# Mutating a minibinder against a nitrite reductase small subunit

The target is the assimilatory nitrite reductase [NAD(P)H] small subunit from Planctomycetota.

Target sequence: MKGKHWVRLLPTNALAPGAAKYVEAGGLELAAFHLSDPDRFVVTANSCPHAGGNLAAGQVEGREVTCPWHCWKFDLDNGRCTLSETVQLRRYEARVEGGFIWARLDQPLPPGPPNAEGPS

Starting minibinder sequence: NEIARLLRNMSPEDYRDFRREYREYRRERAQPVGDDENDVRYYDNSNDQEIVLRMLRSFLRRRRRRGGRRGRRRQ

In silico complex, binder last:
Amino acid sequence: MKGKHWVRLLPTNALAPGAAKYVEAGGLELAAFHLSDPDRFVVTANSCPHAGGNLAAGQVEGREVTCPWHCWKFDLDNGRCTLSETVQLRRYEARVEGGFIWARLDQPLPPGPPNAEGPS
Amino acid sequence: NEIARLLRNMSPEDYRDFRREYREYRRERAQPVGDDENDVRYYDNSNDQEIVLRMLRSFLRRRRRRGGRRGRRRQ
């Protein structure tokens, strides 16, 4: 079965724009984020890959989350860290269906390209 | 960031133990989502940084008490 192992997480209205929540599902500790510009939801591992802080409790600005423990910043659209080219945040494919956020937990997304510093 | 400052001064052993204590705290506080149909739970982060600071300070106080050979009793 190459099908999807989608797990229903929380309702979209439980997560205000700009907010994040810790979610336990599928035996995993996850963080769900509601981002703007464009309006979208992102699901990641909750444990900061640097040292295990609670990313759902981090400050979200634009498409970045700052881990509250050591202030490492991660891009939520590609999983890359601003301080390291090799440390990445595990992300899961997410969708909205039926008023709920769903995530595909059996196959994490591959790392995204490095954050654009632009042509320089 | 006061949390980062406190964590930076911890031994690796204390850091690991604190992480475990905090993770257990979150799991104890996690709540079911809606009908609890898929055993999905969430944790309310509203005051999480304040809670983490309180837990860190308590943890470090407890570890200083255990690790410090304070010859005098606290009487």

All structures and binding effects described here come from prediction, and none has been measured.

## V52A

The first candidate, V52A, makes no appreciable difference to predicted binding. Val52, in the binder's third helix, only grazes the target's Trp69, and the shorter alanine loses that touch. So marginal a contact apparently contributes little, and the starting design remains the current lead.

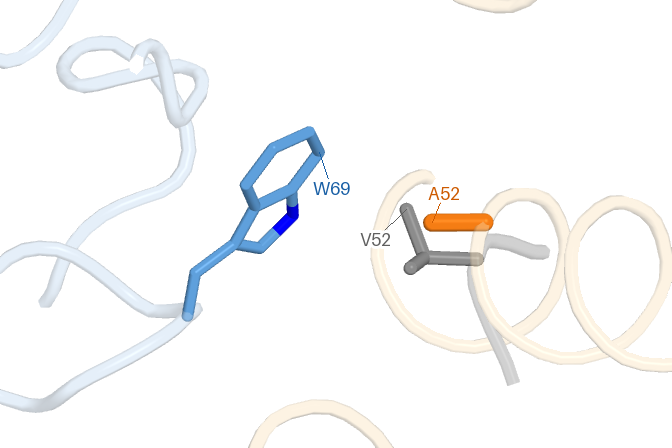
V52A beside target Trp69, with the old side chain gray, the new one orange and target residues blue, as in all the close-ups. Each close-up shows one of several predicted models, with close polar atoms joined by dashes; the text counts only contacts that most of the models share.

## R26K and Y42V

Together, R26K and Y42V bring a large predicted gain and give a new lead. In the binder's second helix, Arg26 forms a salt bridge with target Glu29 and leans on target Asn54. Lysine keeps the bridge but lies against the target's Tyr22, whose ring may suit its flexible carbon chain. In the binder's second strand, both Tyr42 and its valine replacement merely brush the target. The credit cannot be divided between the mutations.

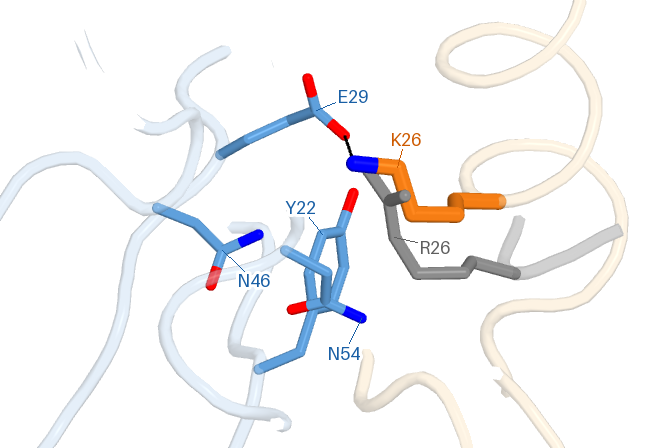
R26K with target Tyr22, Glu29, Asn46 and Asn54.

## D48L

D48L produces a large predicted loss and is discarded. Asp48, in the binder's third helix, hydrogen bonds to target Asn54. Leucine is of similar size but has no polar group to make that bond, and the model can no longer place the binder with confidence. This suggests that the polar contact helps fix the binder's position.

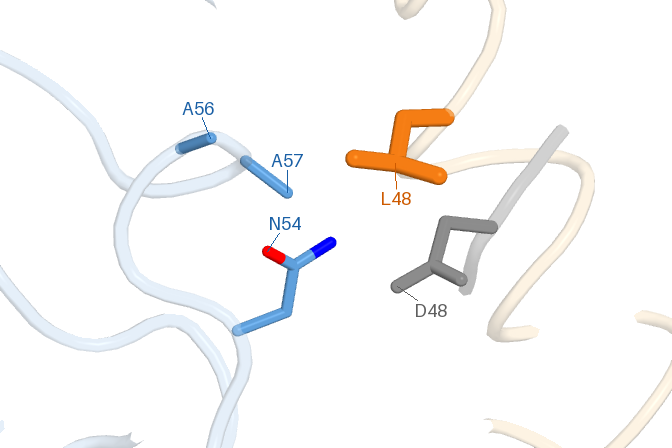
D48L near target Asn54, Ala56 and Ala57.

## Y15Q

With Y15Q the binder is more likely to bind, by the model, and this candidate becomes the current lead. Tyr15, in the second helix, rests against target Ala51, whereas glutamine finds no consistent partner in this structure. The contacts do not explain the gain, though a flexible polar side chain may be easier to accommodate here than a ring.

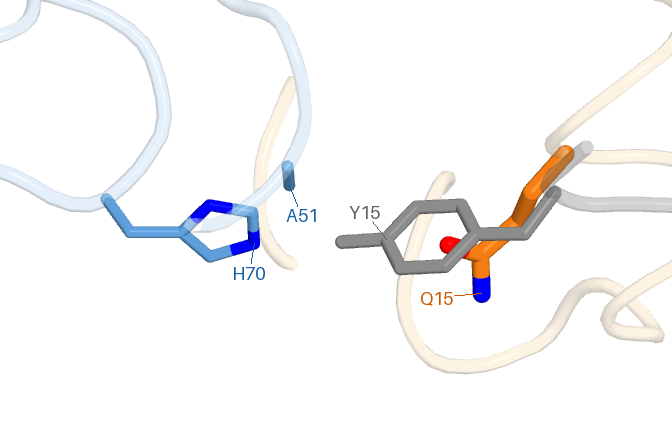
Y15Q near target Ala51 and His70.

## R19A and Y22H

The pair R19A and Y22H is computed to be favorable and is carried forward. Both sit in the binder's second helix. Arg19 only skims target Ala51 and Gly52, while alanine settles against target Trp69. His22 keeps the tyrosine's contact with Trp69 but gives up its hydrogen bond and packing with target Asn54.

Nearby, binder Lys26 reaches Asn54 and loses its salt bridge to target Glu29. In the first helix, Ala4 gains a backbone hydrogen bond to Trp69, and Leu7 replaces it against target His70. Smaller side chains may let the helices fit better around the tryptophan, though neither mutation is tested alone.

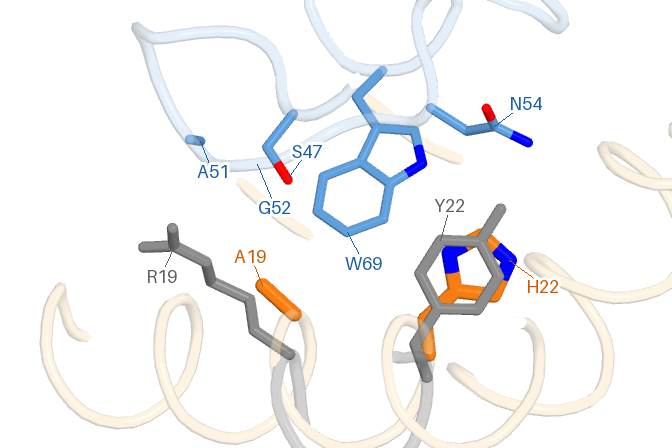
Y22H and R19A with target Ala51, Gly52, Asn54 and Trp69.

## R23K and R41V

Combining R23K with R41V gives a predicted loss, so the lead stands. Binder Arg23 lies along target Glu29, which lysine hardly reaches. Binder Arg27 also loses its salt bridge to Glu29, although Lys26 regains one. In the second strand, Val41 preserves the backbone hydrogen bond and packing with target Glu24 but carries no charge. Either the rearrangement at Glu29 or the missing positive charge beside Glu24 could be responsible.

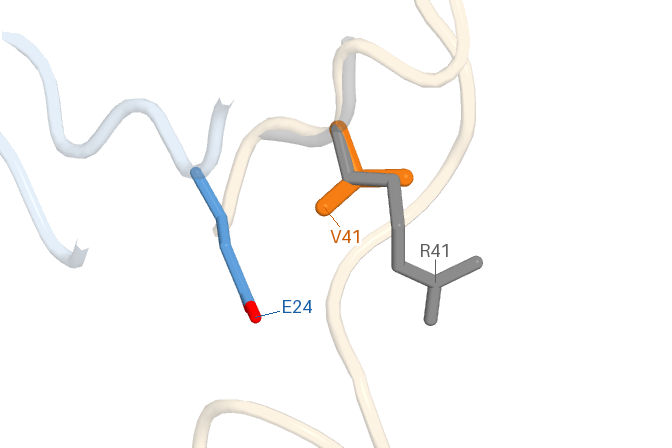
R41V beside target Glu24.

## A4K, N38H and D39L

A predicted gain follows from A4K, N38H and D39L, and all three enter the current lead. Lys4 rests on target His70, while the backbone hydrogen bond from Ala4 to target Trp69 disappears. In a binder loop, His38 lies against target Arg8, which asparagine only grazed. Leu39, like the aspartate before it, stays at the fringe of target Glu24 and Ala25.

Binder Asn1 and Gln49 lose their contacts with target Pro68. The new packing, or the removal of a negative charge near Glu24, may outweigh these losses.

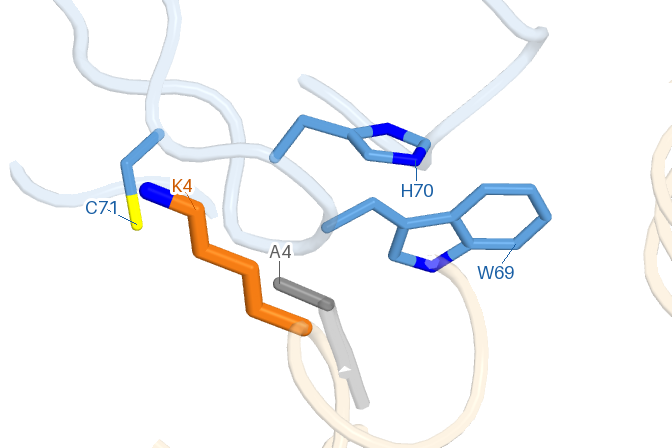
A4K with target Trp69, His70 and Cys71.

## L7V, V40A and R41S

L7V, V40A and R41S are computed to be strongly unfavorable and are dropped. Each shortens a side chain at the interface. Val7 still meets target Trp69 but no longer His70, and binder His22 also loses Trp69. Ala40 stays against target Leu9 with less hydrophobic surface to offer. Ser41 keeps the backbone hydrogen bond to target Glu24 but loses the arginine's salt bridge and packing.

The bridge from binder Asp35 to target Arg8 goes too. New contacts from binder Arg23 and Val33 apparently cannot make up for thinning the interface in several places.

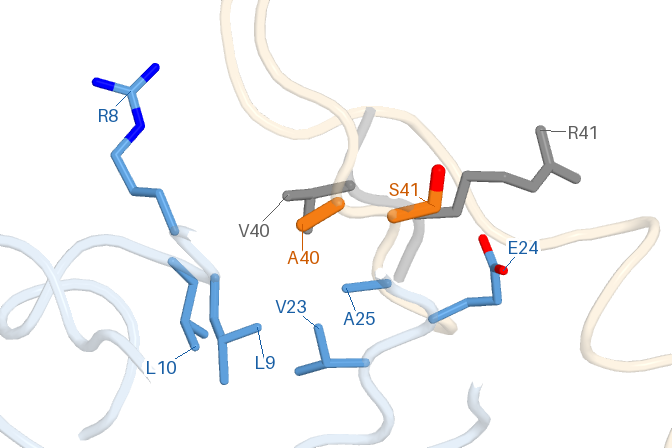
V40A and R41S with target Arg8, Leu9, Val23, Glu24 and Ala25.

## A19R, K26R and H38P

A candidate carrying A19R, K26R and H38P is much less likely to bind, by the model, and is set aside. Arg19 keeps contact with target Trp69, reaches Gly52 and hydrogen bonds to the backbone of Ala51. Arg26 adds a salt bridge to target Glu29, while Pro38 loses touch with target Arg8.

The added polar contacts clearly do not guarantee a better prediction. Proline may distort the binder's loop, or the arginines may fit poorly, since both reverse mutations from earlier favorable pairs.

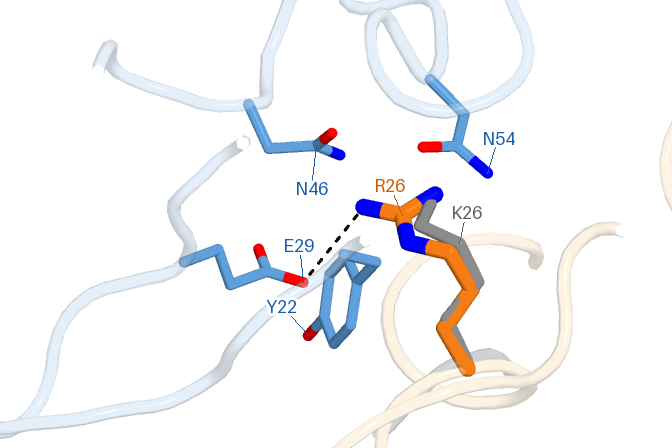
K26R with target Tyr22, Glu29, Asn46 and Asn54.

## K4I

K4I leaves predicted binding about the same and is not adopted. Binder Lys4 contacts target His70, whereas isoleucine contacts the adjacent Cys71. Since a hydrophobic side chain serves about as well, lysine's charge is probably not essential.

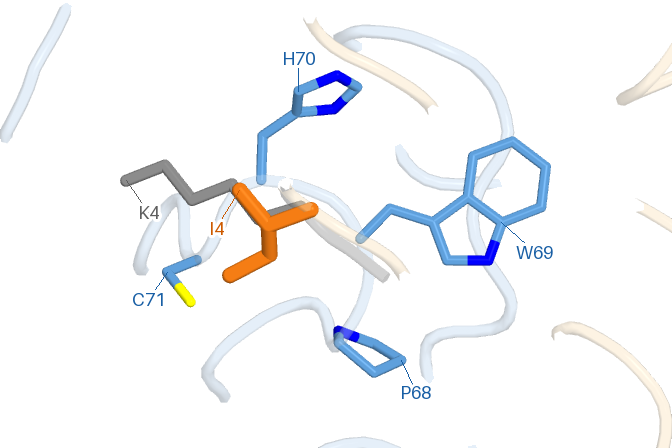
K4I with target Pro68, Trp69, His70 and Cys71.

## V42I

V42I is computed to be neutral, and the lead keeps valine. Binder Val42 lightly touches target Leu10, Lys21 and Tyr22, and isoleucine's extra carbon makes fuller contact with Leu10. Both branched residues suit a strand, and the added packing seems to matter little.

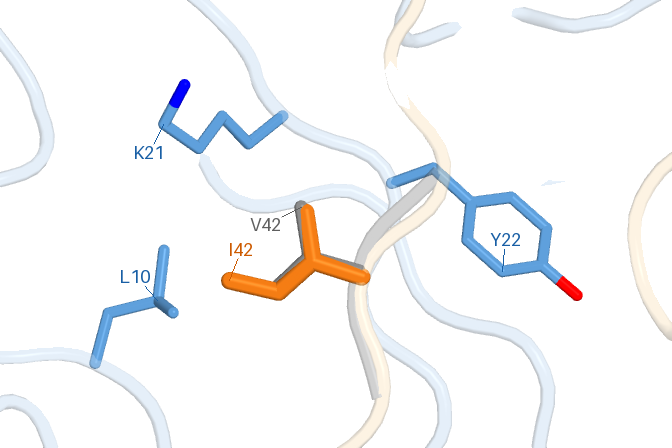
V42I with target Leu10, Lys21 and Tyr22.

## F18V and R27M

The model finds no clear gain or loss for F18V with R27M, so neither is kept. In the second helix, Val18 retains only a trace of phenylalanine's contact with target Trp69. Met27 gives up the salt bridge to target Glu29 and lies against Glu24.

Binder His22 loses Trp69 and Asn45 loses target Ala56, while Val52 gains Trp69 and Ala19 gains target Gly52. These shifts may cancel, and the Arg27 bridge appears dispensable in this setting.

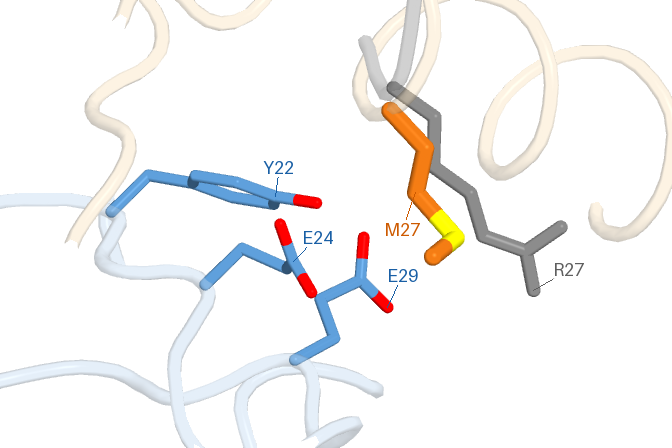
R27M with target Tyr22, Glu24 and Glu29.

## V42A and N45Y

V42A with N45Y leads to a large predicted loss and is rejected. Asn45, in the loop before the binder's third helix, hydrogen bonds to target Asn54 and sits against Ala56 and Ala57. Tyrosine keeps only Ala57 of these and reaches target Tyr22.

Ala42 meets target Lys21 and Val23, and binder Tyr43 gains a backbone hydrogen bond to target Tyr22. The lost bond to Asn54 is a plausible cause, echoing D48L, but V42A may contribute.

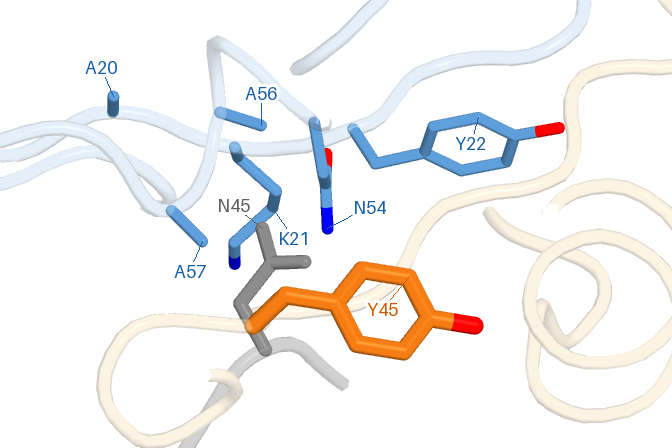
N45Y with target Tyr22, Asn54, Ala56 and Ala57.

## V42W and D48T

V42W and D48T together are computed to be highly unfavorable, and the lead is unchanged. The model yields no reliable bound arrangement, so new contacts cannot be read. Tryptophan may crowd the space that binder Val42 occupies near target Leu10, Lys21 and Tyr22. Threonine, shorter and uncharged, may fail to reproduce Asp48's hydrogen bond to target Asn54.

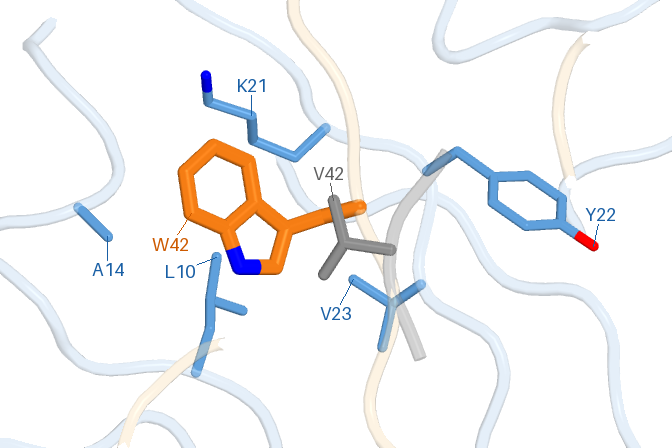
V42W near target Leu10, Lys21, Tyr22 and Val23.

## F18L and V33Y

Predicted binding holds roughly steady with F18L and V33Y, which are not retained. Leu18 takes over phenylalanine's contact with target Trp69, suggesting that a ring is not required. In the binder's first strand, Tyr33 covers target Leu10 and Pro11, where valine just grazed Leu10. Any benefit may be offset by binder His22 losing Trp69.

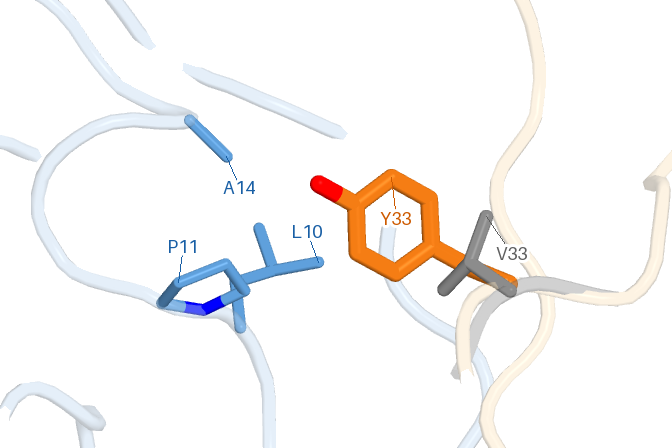
V33Y with target Leu10, Pro11 and Ala14.

## D48Y

D48Y makes the binder less likely to bind, by the model, and aspartate stays. Tyr48 contacts target Asn54, Ala57 and Pro68 and hydrogen bonds to Trp69, but the hydrogen bond to Asn54 is gone. Binder His22 and Asn45 also lose Trp69 and Ala56, respectively. The ring's new contacts may cushion the loss compared with leucine, yet a compact hydrogen-bond acceptor seems to suit this spot better.

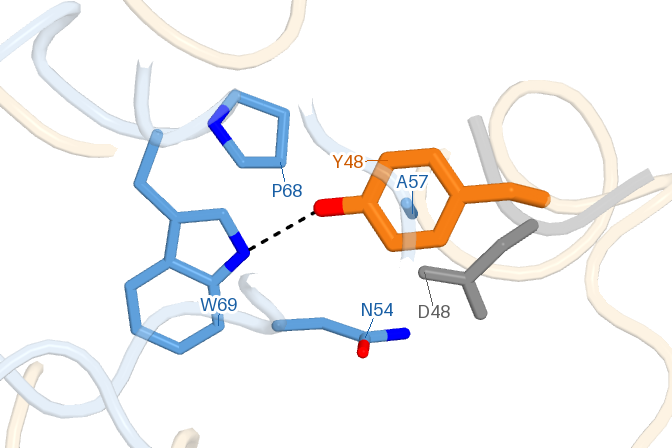
D48Y with target Asn54, Ala57, Pro68 and Trp69.

## H38N

Restoring asparagine through H38N has little predicted effect, so the lead keeps histidine. Both residues rest against target Arg8 in this comparison. The earlier gain from A4K, N38H and D39L therefore probably depends little on the histidine.

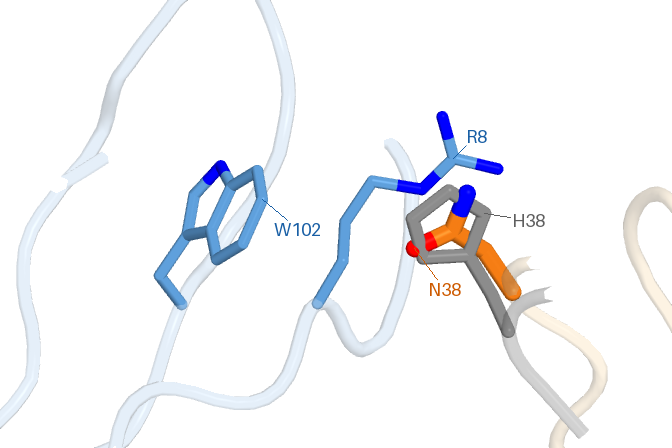
H38N with target Arg8 and Trp102.

## L7I and L39F

L7I and L39F incur a predicted loss and are left out. Ile7 keeps leucine's contacts with target Trp69 and His70, but binder His22 loses Trp69. Phe39 loses the faint contact with target Glu24 and Ala25, while binder His38 gains a backbone hydrogen bond to target Arg8. The contacts give no clear explanation, though isoleucine, like valine, branches near the backbone and may suit the helix less well.

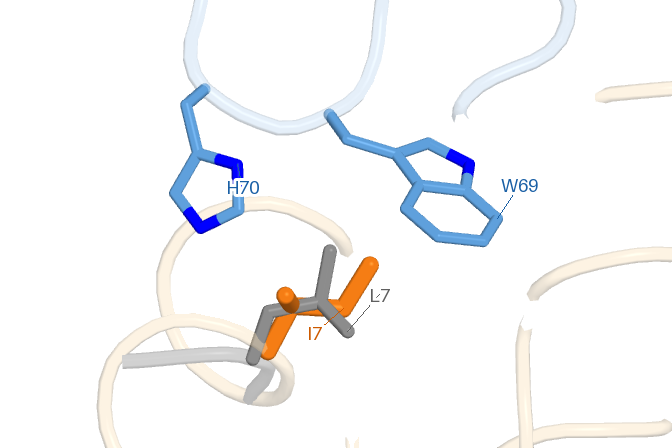
L7I with target Trp69 and His70.

## F18Y, R23Q and R27S

The combination of F18Y, R23Q and R27S is computed to be unfavorable and is not kept. Tyr18 still meets target Trp69, and Gln23 still lies against target Glu29. Ser27 trades the salt bridge to Glu29 for a hydrogen bond to target Glu24, and binder Lys26 bridges to Glu29 instead. Because the candidate containing R27M was neutral, the lost bridge alone is an unlikely explanation. Removing both positive charges beside these glutamates may matter more.

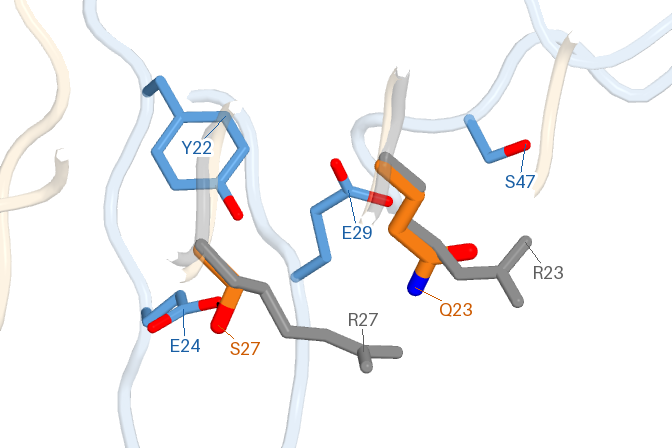
R27S and R23Q with target Tyr22, Glu24, Glu29 and Ser47.

## The resulting design

The best design overall carries A4K, Y15Q, R19A, Y22H, R26K, N38H, D39L and Y42V. It shows a large predicted gain over the start, and its interface is modelled with confidence. In this structure, binder Gln15 also hydrogen bonds to target His70.

Its sequence: NEIKRLLRNMSPEDQRDFAREHREYKRERAQPVGDDEHLVRVYDNSNDQEIVLRMLRSFLRRRRRRGGRRGRRRQ

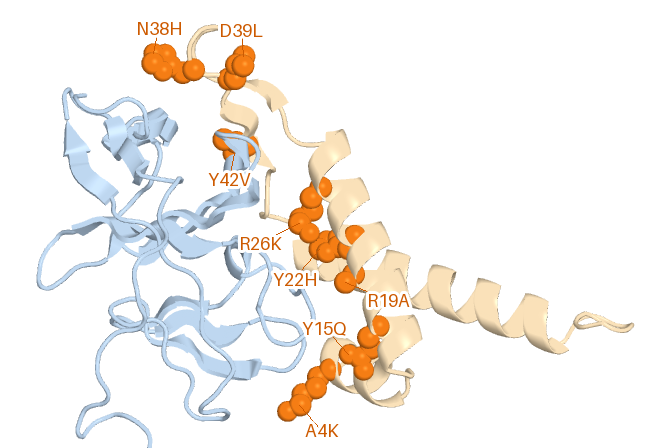
The whole final complex, with the target pale blue, the binder pale orange and side chains that differ from the start as orange spheres.

## What this target wants from a binder

The predictions favor compact polar partners for target Asn54. Binder Asp48 is the clearest case, since every candidate replacing it fares worse. Asn45 probably plays a similar role. Avoid hydrophobic or bulky replacements at either position.

Target Trp69 and His70 are cradled by binder Ile3, Lys4, Leu7, Phe18, Ala19 and His22. The favored arrangement keeps leucine at 7, pairs alanine at 19 with histidine at 22, and prefers glutamine to tyrosine at 15. Position 4 tolerates isoleucine, and position 18 appears to accept smaller hydrophobic residues.

Near target Glu24 and Glu29, the predictions favor keeping positive charge, especially binder Arg23 and Arg41, though the evidence comes from combined mutations. Lysine is present in the better designs at 26, against target Tyr22.

Along the binder's second strand and the loop before it, the favored design keeps Arg41's backbone pairing with target Glu24, Val40 against Leu9, Tyr43 against Tyr22 and Asp35 bridging to Arg8. Valine or isoleucine suits position 42. Tryptophan there and proline at 38 appear only in large predicted losses and are best avoided. Throughout, the predictions favor preserving this fit over simply adding contacts.